Reading a nanobody's interface with a Vibrio acyltransferase

The target is an acyltransferase from Vibrio, or possibly one domain of it. The site is mostly loops, with parts of strands and a helix near the end of the chain.

Target sequence: MSSFKIININGRFELGDNYFSGESLYISTNKYCDLIIEDKVMFGPEVMILGGNHNVGFSQGDIWDFKSDMKNSSNIKFERGCWIGARSLILSGALISEGSVIGAGSIVSHYIPPYVIAVGSPAKKYRARFSKLELETLLPLVNSSLTLKQIESNYKSYGIKFRE

Starting nanobody: QVQLQESGGGLVQAGGSLRLSCAASGSTLDFFQMGWYRQAPGKQRELVAVILGLDPIYADSVKGRFTISRDNAKNTVYLQMDSLRPEDTAVYYCNADSDEGLDSDYWGQGTQVTVSS

Folding the sequences together gives this model.
Amino acid sequence: MSSFKIININGRFELGDNYFSGESLYISTNKYCDLIIEDKVMFGPEVMILGGNHNVGFSQGDIWDFKSDMKNSSNIKFERGCWIGARSLILSGALISEGSVIGAGSIVSHYIPPYVIAVGSPAKKYRARFSKLELETLLPLVNSSLTLKQIESNYKSYGIKFRE
Amino acid sequence: QVQLQESGGGLVQAGGSLRLSCAASGSTLDFFQMGWYRQAPGKQRELVAVILGLDPIYADSVKGRFTISRDNAKNTVYLQMDSLRPEDTAVYYCNADSDEGLDSDYWGQGTQVTVSS
Repeated sequence: MSSFKIININGRFELGDNYFSGESLYISTNKYCDLIIEDKVMFGPEVMILGGNHNVGFSQGDIWDFKSDMKNSSNIKFERGCWIGARSLILSGALISEGSVIGAGSIVSHYIPPYVIAVGSPAKKYRARFSKLELETLLPLVNSSLTLKQIESNYKSYGIKFRE
Repeated sequence: QVQLQESGGGLVQAGGSLRLSCAASGSTLDFFQMGWYRQAPGKQRELVAVILGLDPIYADSVKGRFTISRDNAKNTVYLQMDSLRPEDTAVYYCNADSDEGLDSDYWGQGTQVTVSS
């Protein structure tokens, strides 16, 4: 399916071998925001990825008057096998871990744990995609570098319970 | 606003160990990218380690010797420093990058680490 895309990437860019995007993908990053899209990432239509910022803390004039981009902008990373729902907004600092799903219309500027569904503006309500047993079977099938123990500890830290 | 307070610095002999802590108040750190930076006299501040998800990133000069970790329940980030060398002597700063998508950084005041030969 042919689609219109607006791509203005000025920082470091890494793209995995396979990805899919619905219509109207919009990407704009400045030279200080690296963008990493790992293998088998799927984007729904009208996803917007915006990396980099102006200096909101500038106190010697209007933001307009600050002559350079924000240095040390937080990066944006989509780990393998994640799916970004339609019309989601992805901002500097987003790390969407492997196998996670972002619900349509969500805003992400933060960490999303692996193998969860995350929804909202901001997308900070997580639920697990899988039971513990399902995940234990899946990780080797997709050649994940994560162990079940790493995910268990991570879920405990974020109050996420495995599916029953 | 987030306030960061480092502790655990001090004087140690080469080959020794120290554990730095960074406690936060004013907000939880769960969603922040956290990091440690250091600045030696007369040098630029340099990255030591950052953690956001499961795979921390380290400067080449500290790989295998330093370990960053976080404890969200205690709202604290740690830097375990082993096999210390005189060149690790610096002020170590804790950093939190805002989760608002605006790249608004918060910094601690720093803690001095001095490694004697």

The target's loops contribute Asn53, Ser74, Glu79, Leu95 and Tyr111, among others, a strand brings Tyr126, and the helix carries Asn154 and Tyr158. Numbering is sequential along each chain, without an antibody scheme. All structures and binding effects here are computed, and none is measured. Each round edits the incumbent, the best design so far, and is compared with it.

What happens when the binder's leucine 54 goes to tyrosine and serine 104 to glycine? The variant is expected to be a much weaker binder. In CDR2, Leu54 rests against target Leu146 and Asn154, while Ser104 in CDR3 only grazes target Val56. The variant has no reliable pose, so its new contacts are unknown, but a rigid, polar-tipped ring may fit poorly in the leucine's place.

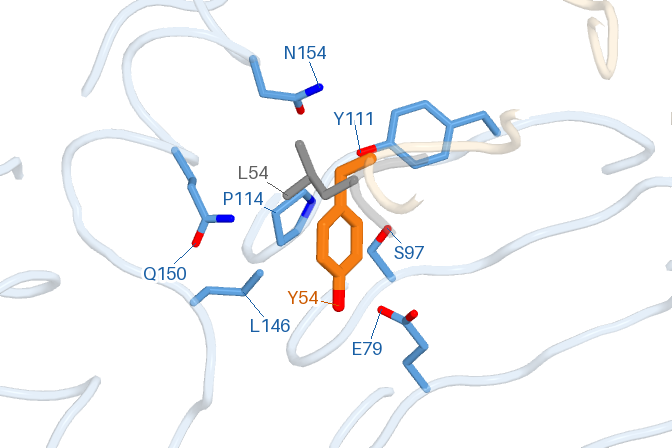
Leucine 54 to tyrosine, overlaid on the incumbent's pose near target Leu146 and Asn154, with the old side chain gray, the new one orange and target residues blue. Dashes in these pictures mark polar contacts in a single prediction; the discussion ignores those that don't recur across predictions.

How does the binder fare with phenylalanine 31 to tyrosine and glycine 53 to phenylalanine? The pair is predicted to be strongly deleterious. Phe31 in CDR1 nestles against target His110, Lys124, Tyr126 and Tyr158, and Gly53 in CDR2 lightly brushes target Leu95 and Tyr111. No dependable pose emerges. Either the added hydroxyl or a ring where there was no side chain could crowd the interface.

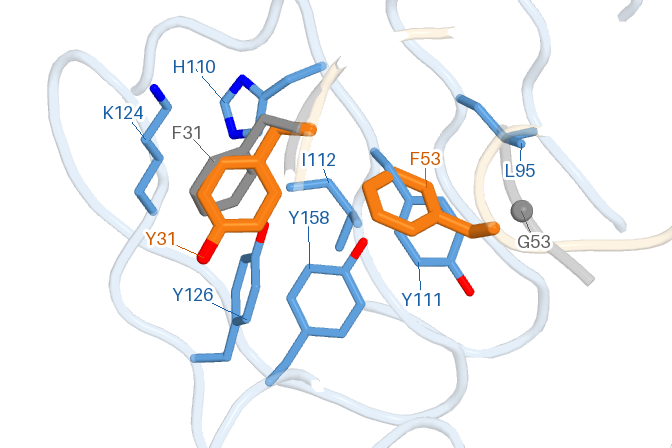
Phenylalanine 31 to tyrosine and glycine 53 to phenylalanine, overlaid near target Tyr111 and Tyr126.

What if the binder's leucine 54 to tyrosine comes with leucine 102 to phenylalanine? A far weaker binder is expected, and its placement is uncertain. Leu102 in CDR3 makes only glancing contact with target Asn53, so replacing Leu54, which is more closely packed, looks the likelier cause.

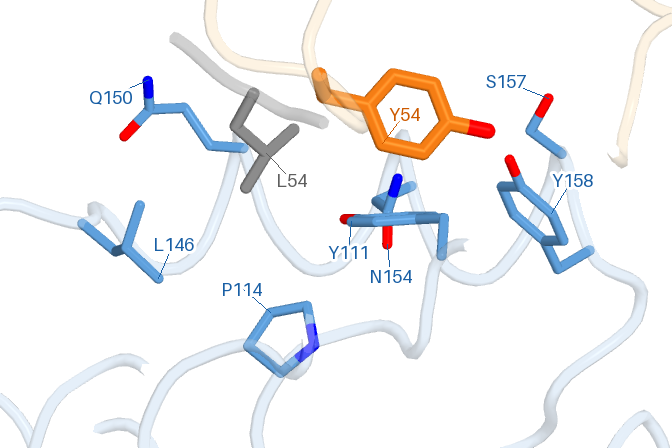
Leucine 54 to tyrosine, overlaid near target Leu146, Gln150 and Asn154.

And phenylalanine 31 to isoleucine with leucine 102 to phenylalanine? These binder edits are predicted to be highly deleterious, leaving no trustworthy pose. Isoleucine is still hydrophobic, but it lacks the flat face that Phe31 offers the target's histidine and tyrosines. Shape may therefore matter, although the edit at 102 could contribute.

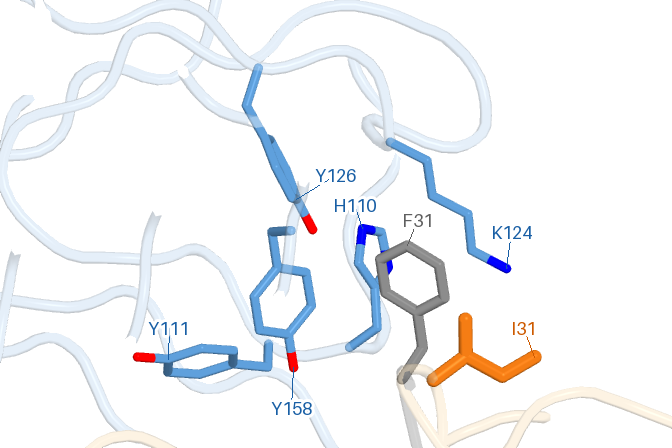
Phenylalanine 31 to isoleucine, overlaid near target His110, Tyr126 and Tyr158.

What comes of the binder's glycine 53 to methionine and leucine 102 to tryptophan? The result is expected to be a much weaker binder. Both original residues sit at the margins of contact, and the variant cannot be placed with confidence. Extra bulk may not fit, or CDR2 may need the backbone angles that glycine allows.

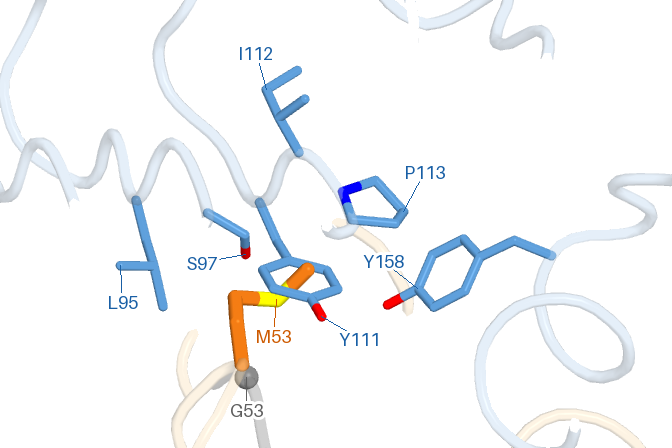
Glycine 53 to methionine, overlaid near target Leu95 and Tyr111.

How does leucine 54 to tyrosine do alongside leucine 102 to serine? This binder combination is predicted to be severely deleterious, with no settled pose. Tyr54 has now fared alike with different partners, which suggests that the surface at target Leu146 and Asn154 suits leucine better.

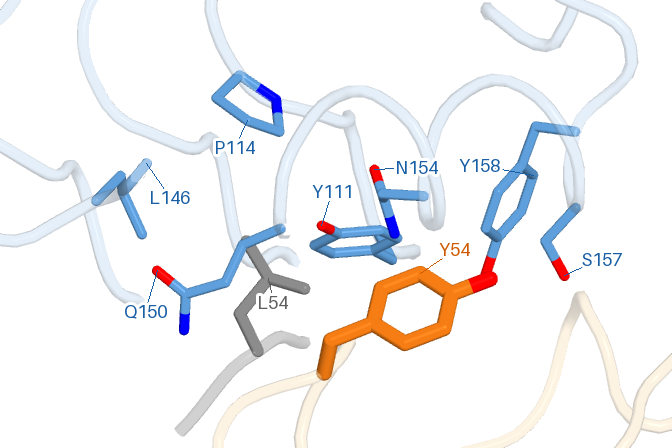
Leucine 54 to tyrosine, overlaid near target Leu146, Asn154 and Ser157.

What about leucine 102 to asparagine and aspartate 103 to leucine, both in the binder's CDR3? A far weaker binder is expected. Asp103 lies against target Asn53 and Ser73, and hydrogen-bonds to them and to Ser74, including its backbone. The variant's pose is unresolved, but a leucine side chain cannot accept hydrogen bonds, so a polar anchor is probably lost.

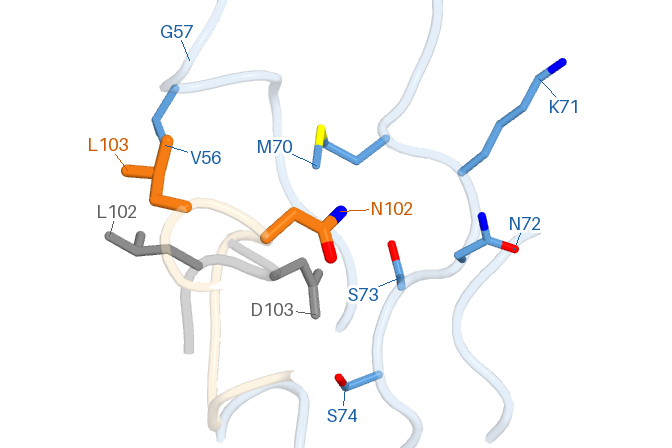
Leucine 102 to asparagine and aspartate 103 to leucine, overlaid near target Ser73 and Ser74.

Where do glycine 101 to asparagine and serine 104 to phenylalanine leave the binder? They are predicted to be deleterious, and the pose is doubtful. The backbone of Gly101 hydrogen-bonds to target Asn53. Adding a side chain could bend CDR3 away from that bond, or the ring at 104 could be awkward beside target Val56.

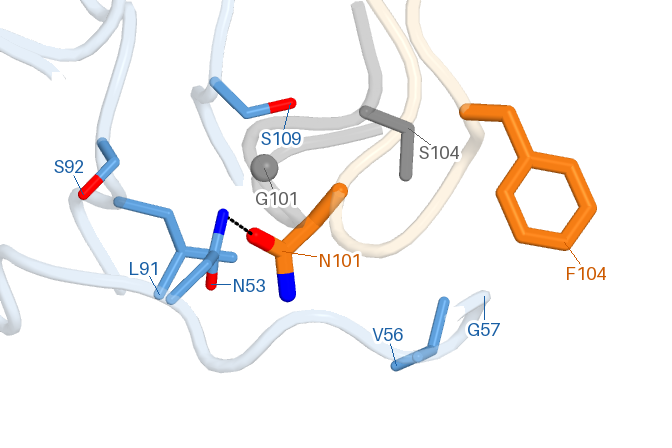
Glycine 101 to asparagine and serine 104 to phenylalanine, near target Asn53 and Val56.

What follows from the binder's leucine 52 to serine and aspartate 99 to arginine? The design is expected to be a much weaker binder, and it has no convincing pose. Leu52 in CDR2 covers target Leu95 and Tyr111. Asp99 in CDR3 forms a salt bridge with target Lys124 and a backbone hydrogen bond to target Ser109. Serine gives up hydrophobic surface and arginine reverses a matched charge, so either could be responsible.

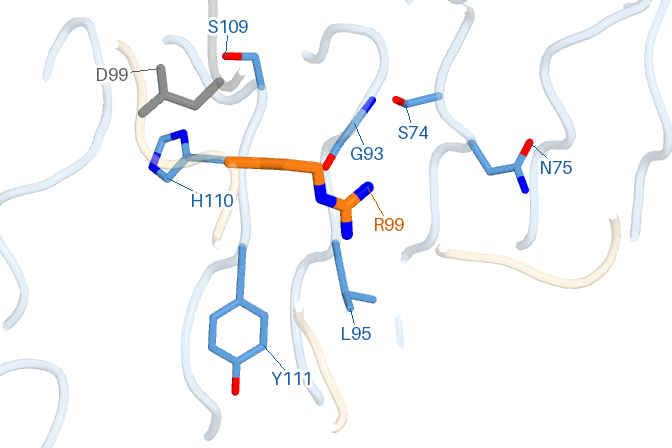
Aspartate 99 to arginine, near target Ser109, His110 and Tyr111.

How do the binder's aspartate 30 to serine and glycine 101 to valine turn out? Together they are predicted to be strongly deleterious, with no reliable placement. Asp30 in CDR1 bonds to target Tyr158 through its backbone, which serine could also do. Suspicion falls more on the branched valine, which may distort the loop beside target Asn53.

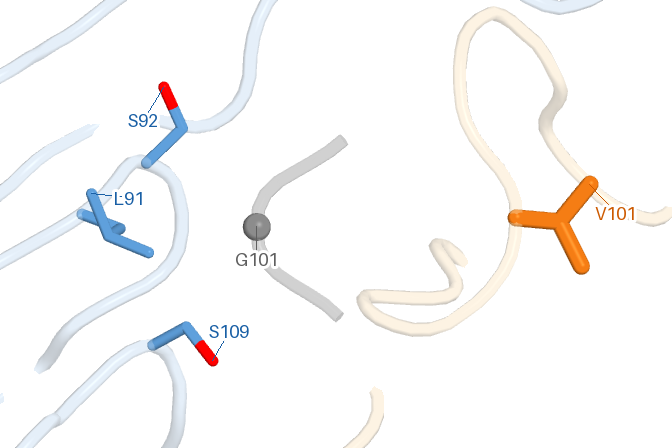
Glycine 101 to valine, overlaid near target Leu91, Ser92 and Ser109.

What is the effect of leucine 54 to phenylalanine with aspartate 105 to glutamate? The binder is expected to be far weaker, and its pose is uncertain. Its Asp105, in CDR3, has no lasting contact with the target. Since phenylalanine at 54 fares like tyrosine, the ring itself seems a likelier problem than the hydroxyl.

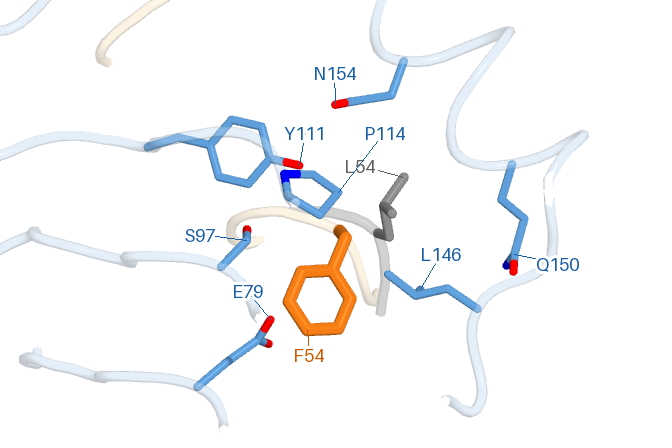
Leucine 54 to phenylalanine, overlaid near target Leu146 and Asn154.

What happens with the binder's glycine 53 to leucine and aspartate 97 to tyrosine? These edits are predicted to be highly deleterious. Asp97 in CDR3 hydrogen-bonds to target Ser74, and the variant yields no credible pose. Tyrosine may be too large there, but the result also fits a need for glycine at 53.

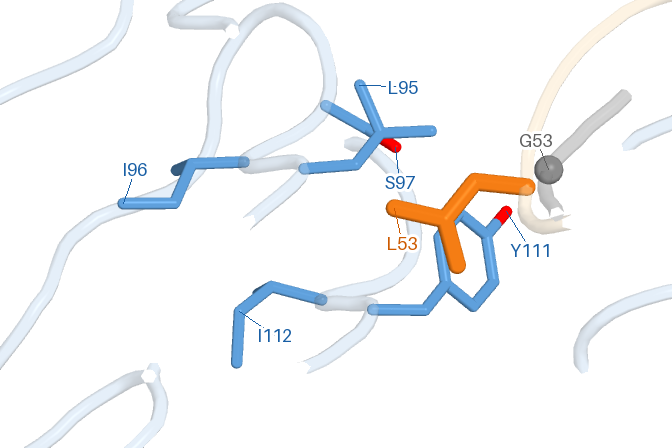
Glycine 53 to leucine, overlaid near target Leu95, Ser97 and Tyr111.

How about phenylalanine 31 to histidine and glycine 53 to threonine? A much weaker binder is expected, again without a dependable pose. Histidine keeps a ring facing target His110 and Tyr126, but a smaller, more polar one, and even threonine may be too much at binder position 53. The effects cannot be separated.

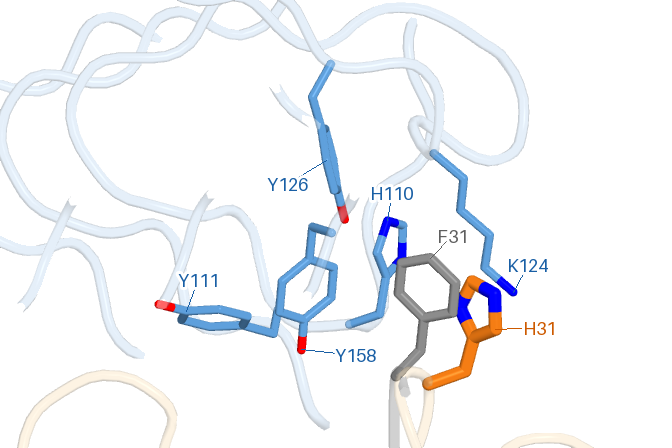
Phenylalanine 31 to histidine, overlaid near target His110, Lys124 and Tyr126.

What do the binder's aspartate 55 to arginine and aspartate 97 to valine bring? The variant is expected to be a much stronger binder and becomes the incumbent, carrying both edits forward. Asp55 in CDR2 sits close to target Glu79, negative beside negative. Arg55 instead forms a salt bridge with Glu79, hydrogen-bonds to target Ser97 and lies along target Leu95. Val97 trades the hydrogen bond to target Ser74 for a faint touch, and binder Leu54 loses contact with target Leu146. Turning repulsion into attraction plausibly outweighs these losses, though neither edit is tried alone.

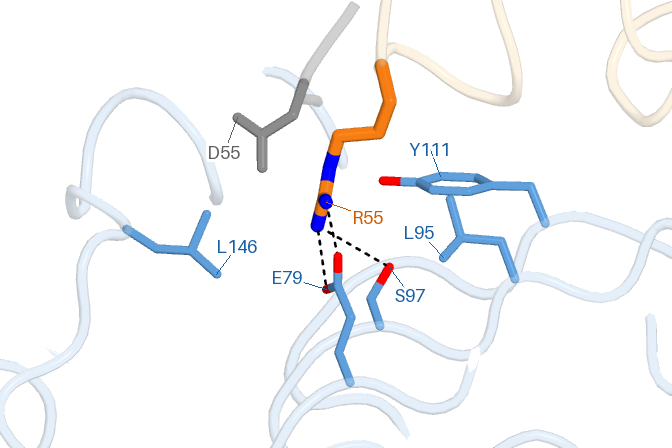
Aspartate 55 to arginine, near target Glu79, Leu95 and Ser97.

What if the binder's aspartate 103 now goes to serine and serine 104 to tryptophan? The pair is predicted to be severely deleterious, with no clear pose, and the incumbent stays. Serine is polar, but shorter than Asp103 and uncharged, so it may not sustain the bonds to target Asn53, Ser73 and Ser74. Tryptophan could also disturb the loop near target Val56.

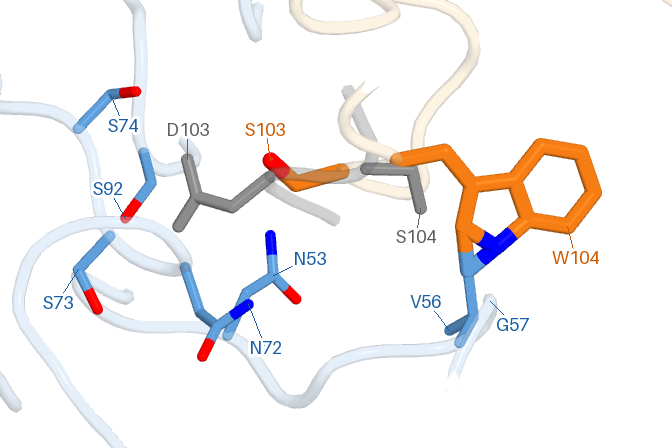
Aspartate 103 to serine and serine 104 to tryptophan, near target Asn53, Val56 and Ser74.

How does the binder respond to aspartate 30 to leucine and leucine 52 to isoleucine? The edits are predicted to be beneficial, and both are kept. Leu30 retains the backbone hydrogen bond to target Tyr158 and adds side-chain packing against it, while Ile52 covers target Leu95 and Tyr111 as leucine does. Binder Gln33 gains a hydrogen bond to the backbone of target Gly93, although binder Phe31 loses contact with Tyr158 and binder Arg55 with Leu95. The new packing and bond may explain the gain, which belongs to the pair.

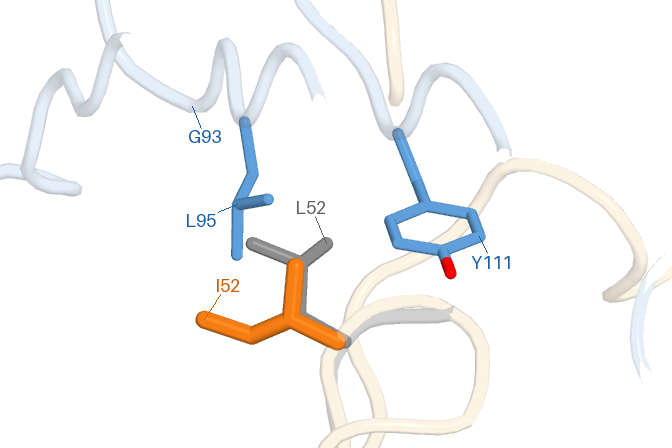
Leucine 52 to isoleucine, near target Gly93, Leu95 and Tyr111.

The best design overall carries Leu30, Ile52, Arg55 and Val97. It is expected to be a much stronger binder than the start, with moderate confidence in the modelled interface.

Final nanobody: QVQLQESGGGLVQAGGSLRLSCAASGSTLLFFQMGWYRQAPGKQRELVAVIIGLRPIYADSVKGRFTISRDNAKNTVYLQMDSLRPEDTAVYYCNAVSDEGLDSDYWGQGTQVTVSS

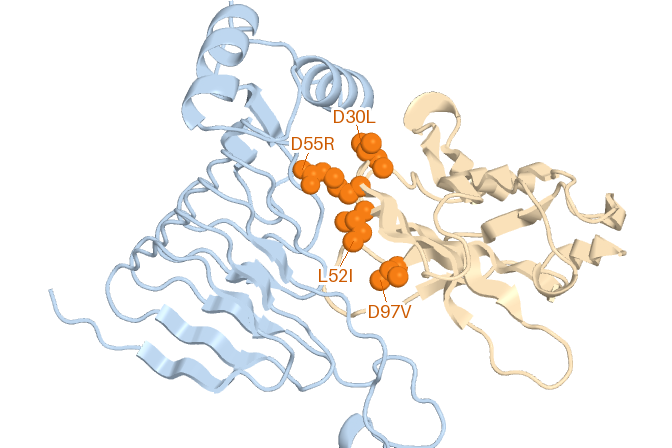
The whole final complex, with the target pale blue, the binder pale orange and side chains that differ from the start as orange spheres.

For this target, the predictions favor matched charges: arginine at binder position 55 facing target Glu79, and aspartate at 99 facing target Lys124. They favor aliphatic side chains at binder positions 30, 52 and 54, against target Tyr158, the Leu95 and Tyr111 patch, and Asn154 respectively, with phenylalanine at 31 against target His110, Lys124 and Tyr126. Binder Asp103 supplies a polar anchor at target Asn53 and Ser74, and framework Asn72 bonds to the backbone of target Ser157, while position 97 can do without its hydrogen bond.

The predictions disfavor a negative charge at binder position 55, aromatic rings at 54, serine at 52, a positive charge at 99, and replacing Phe31, Gly53, Gly101 or Asp103. Added bulk at the lightly touching binder positions 102 and 104 shows no predicted benefit. Because every round pairs its edits, these preferences remain inferences, firmest where a pattern recurs with different partners.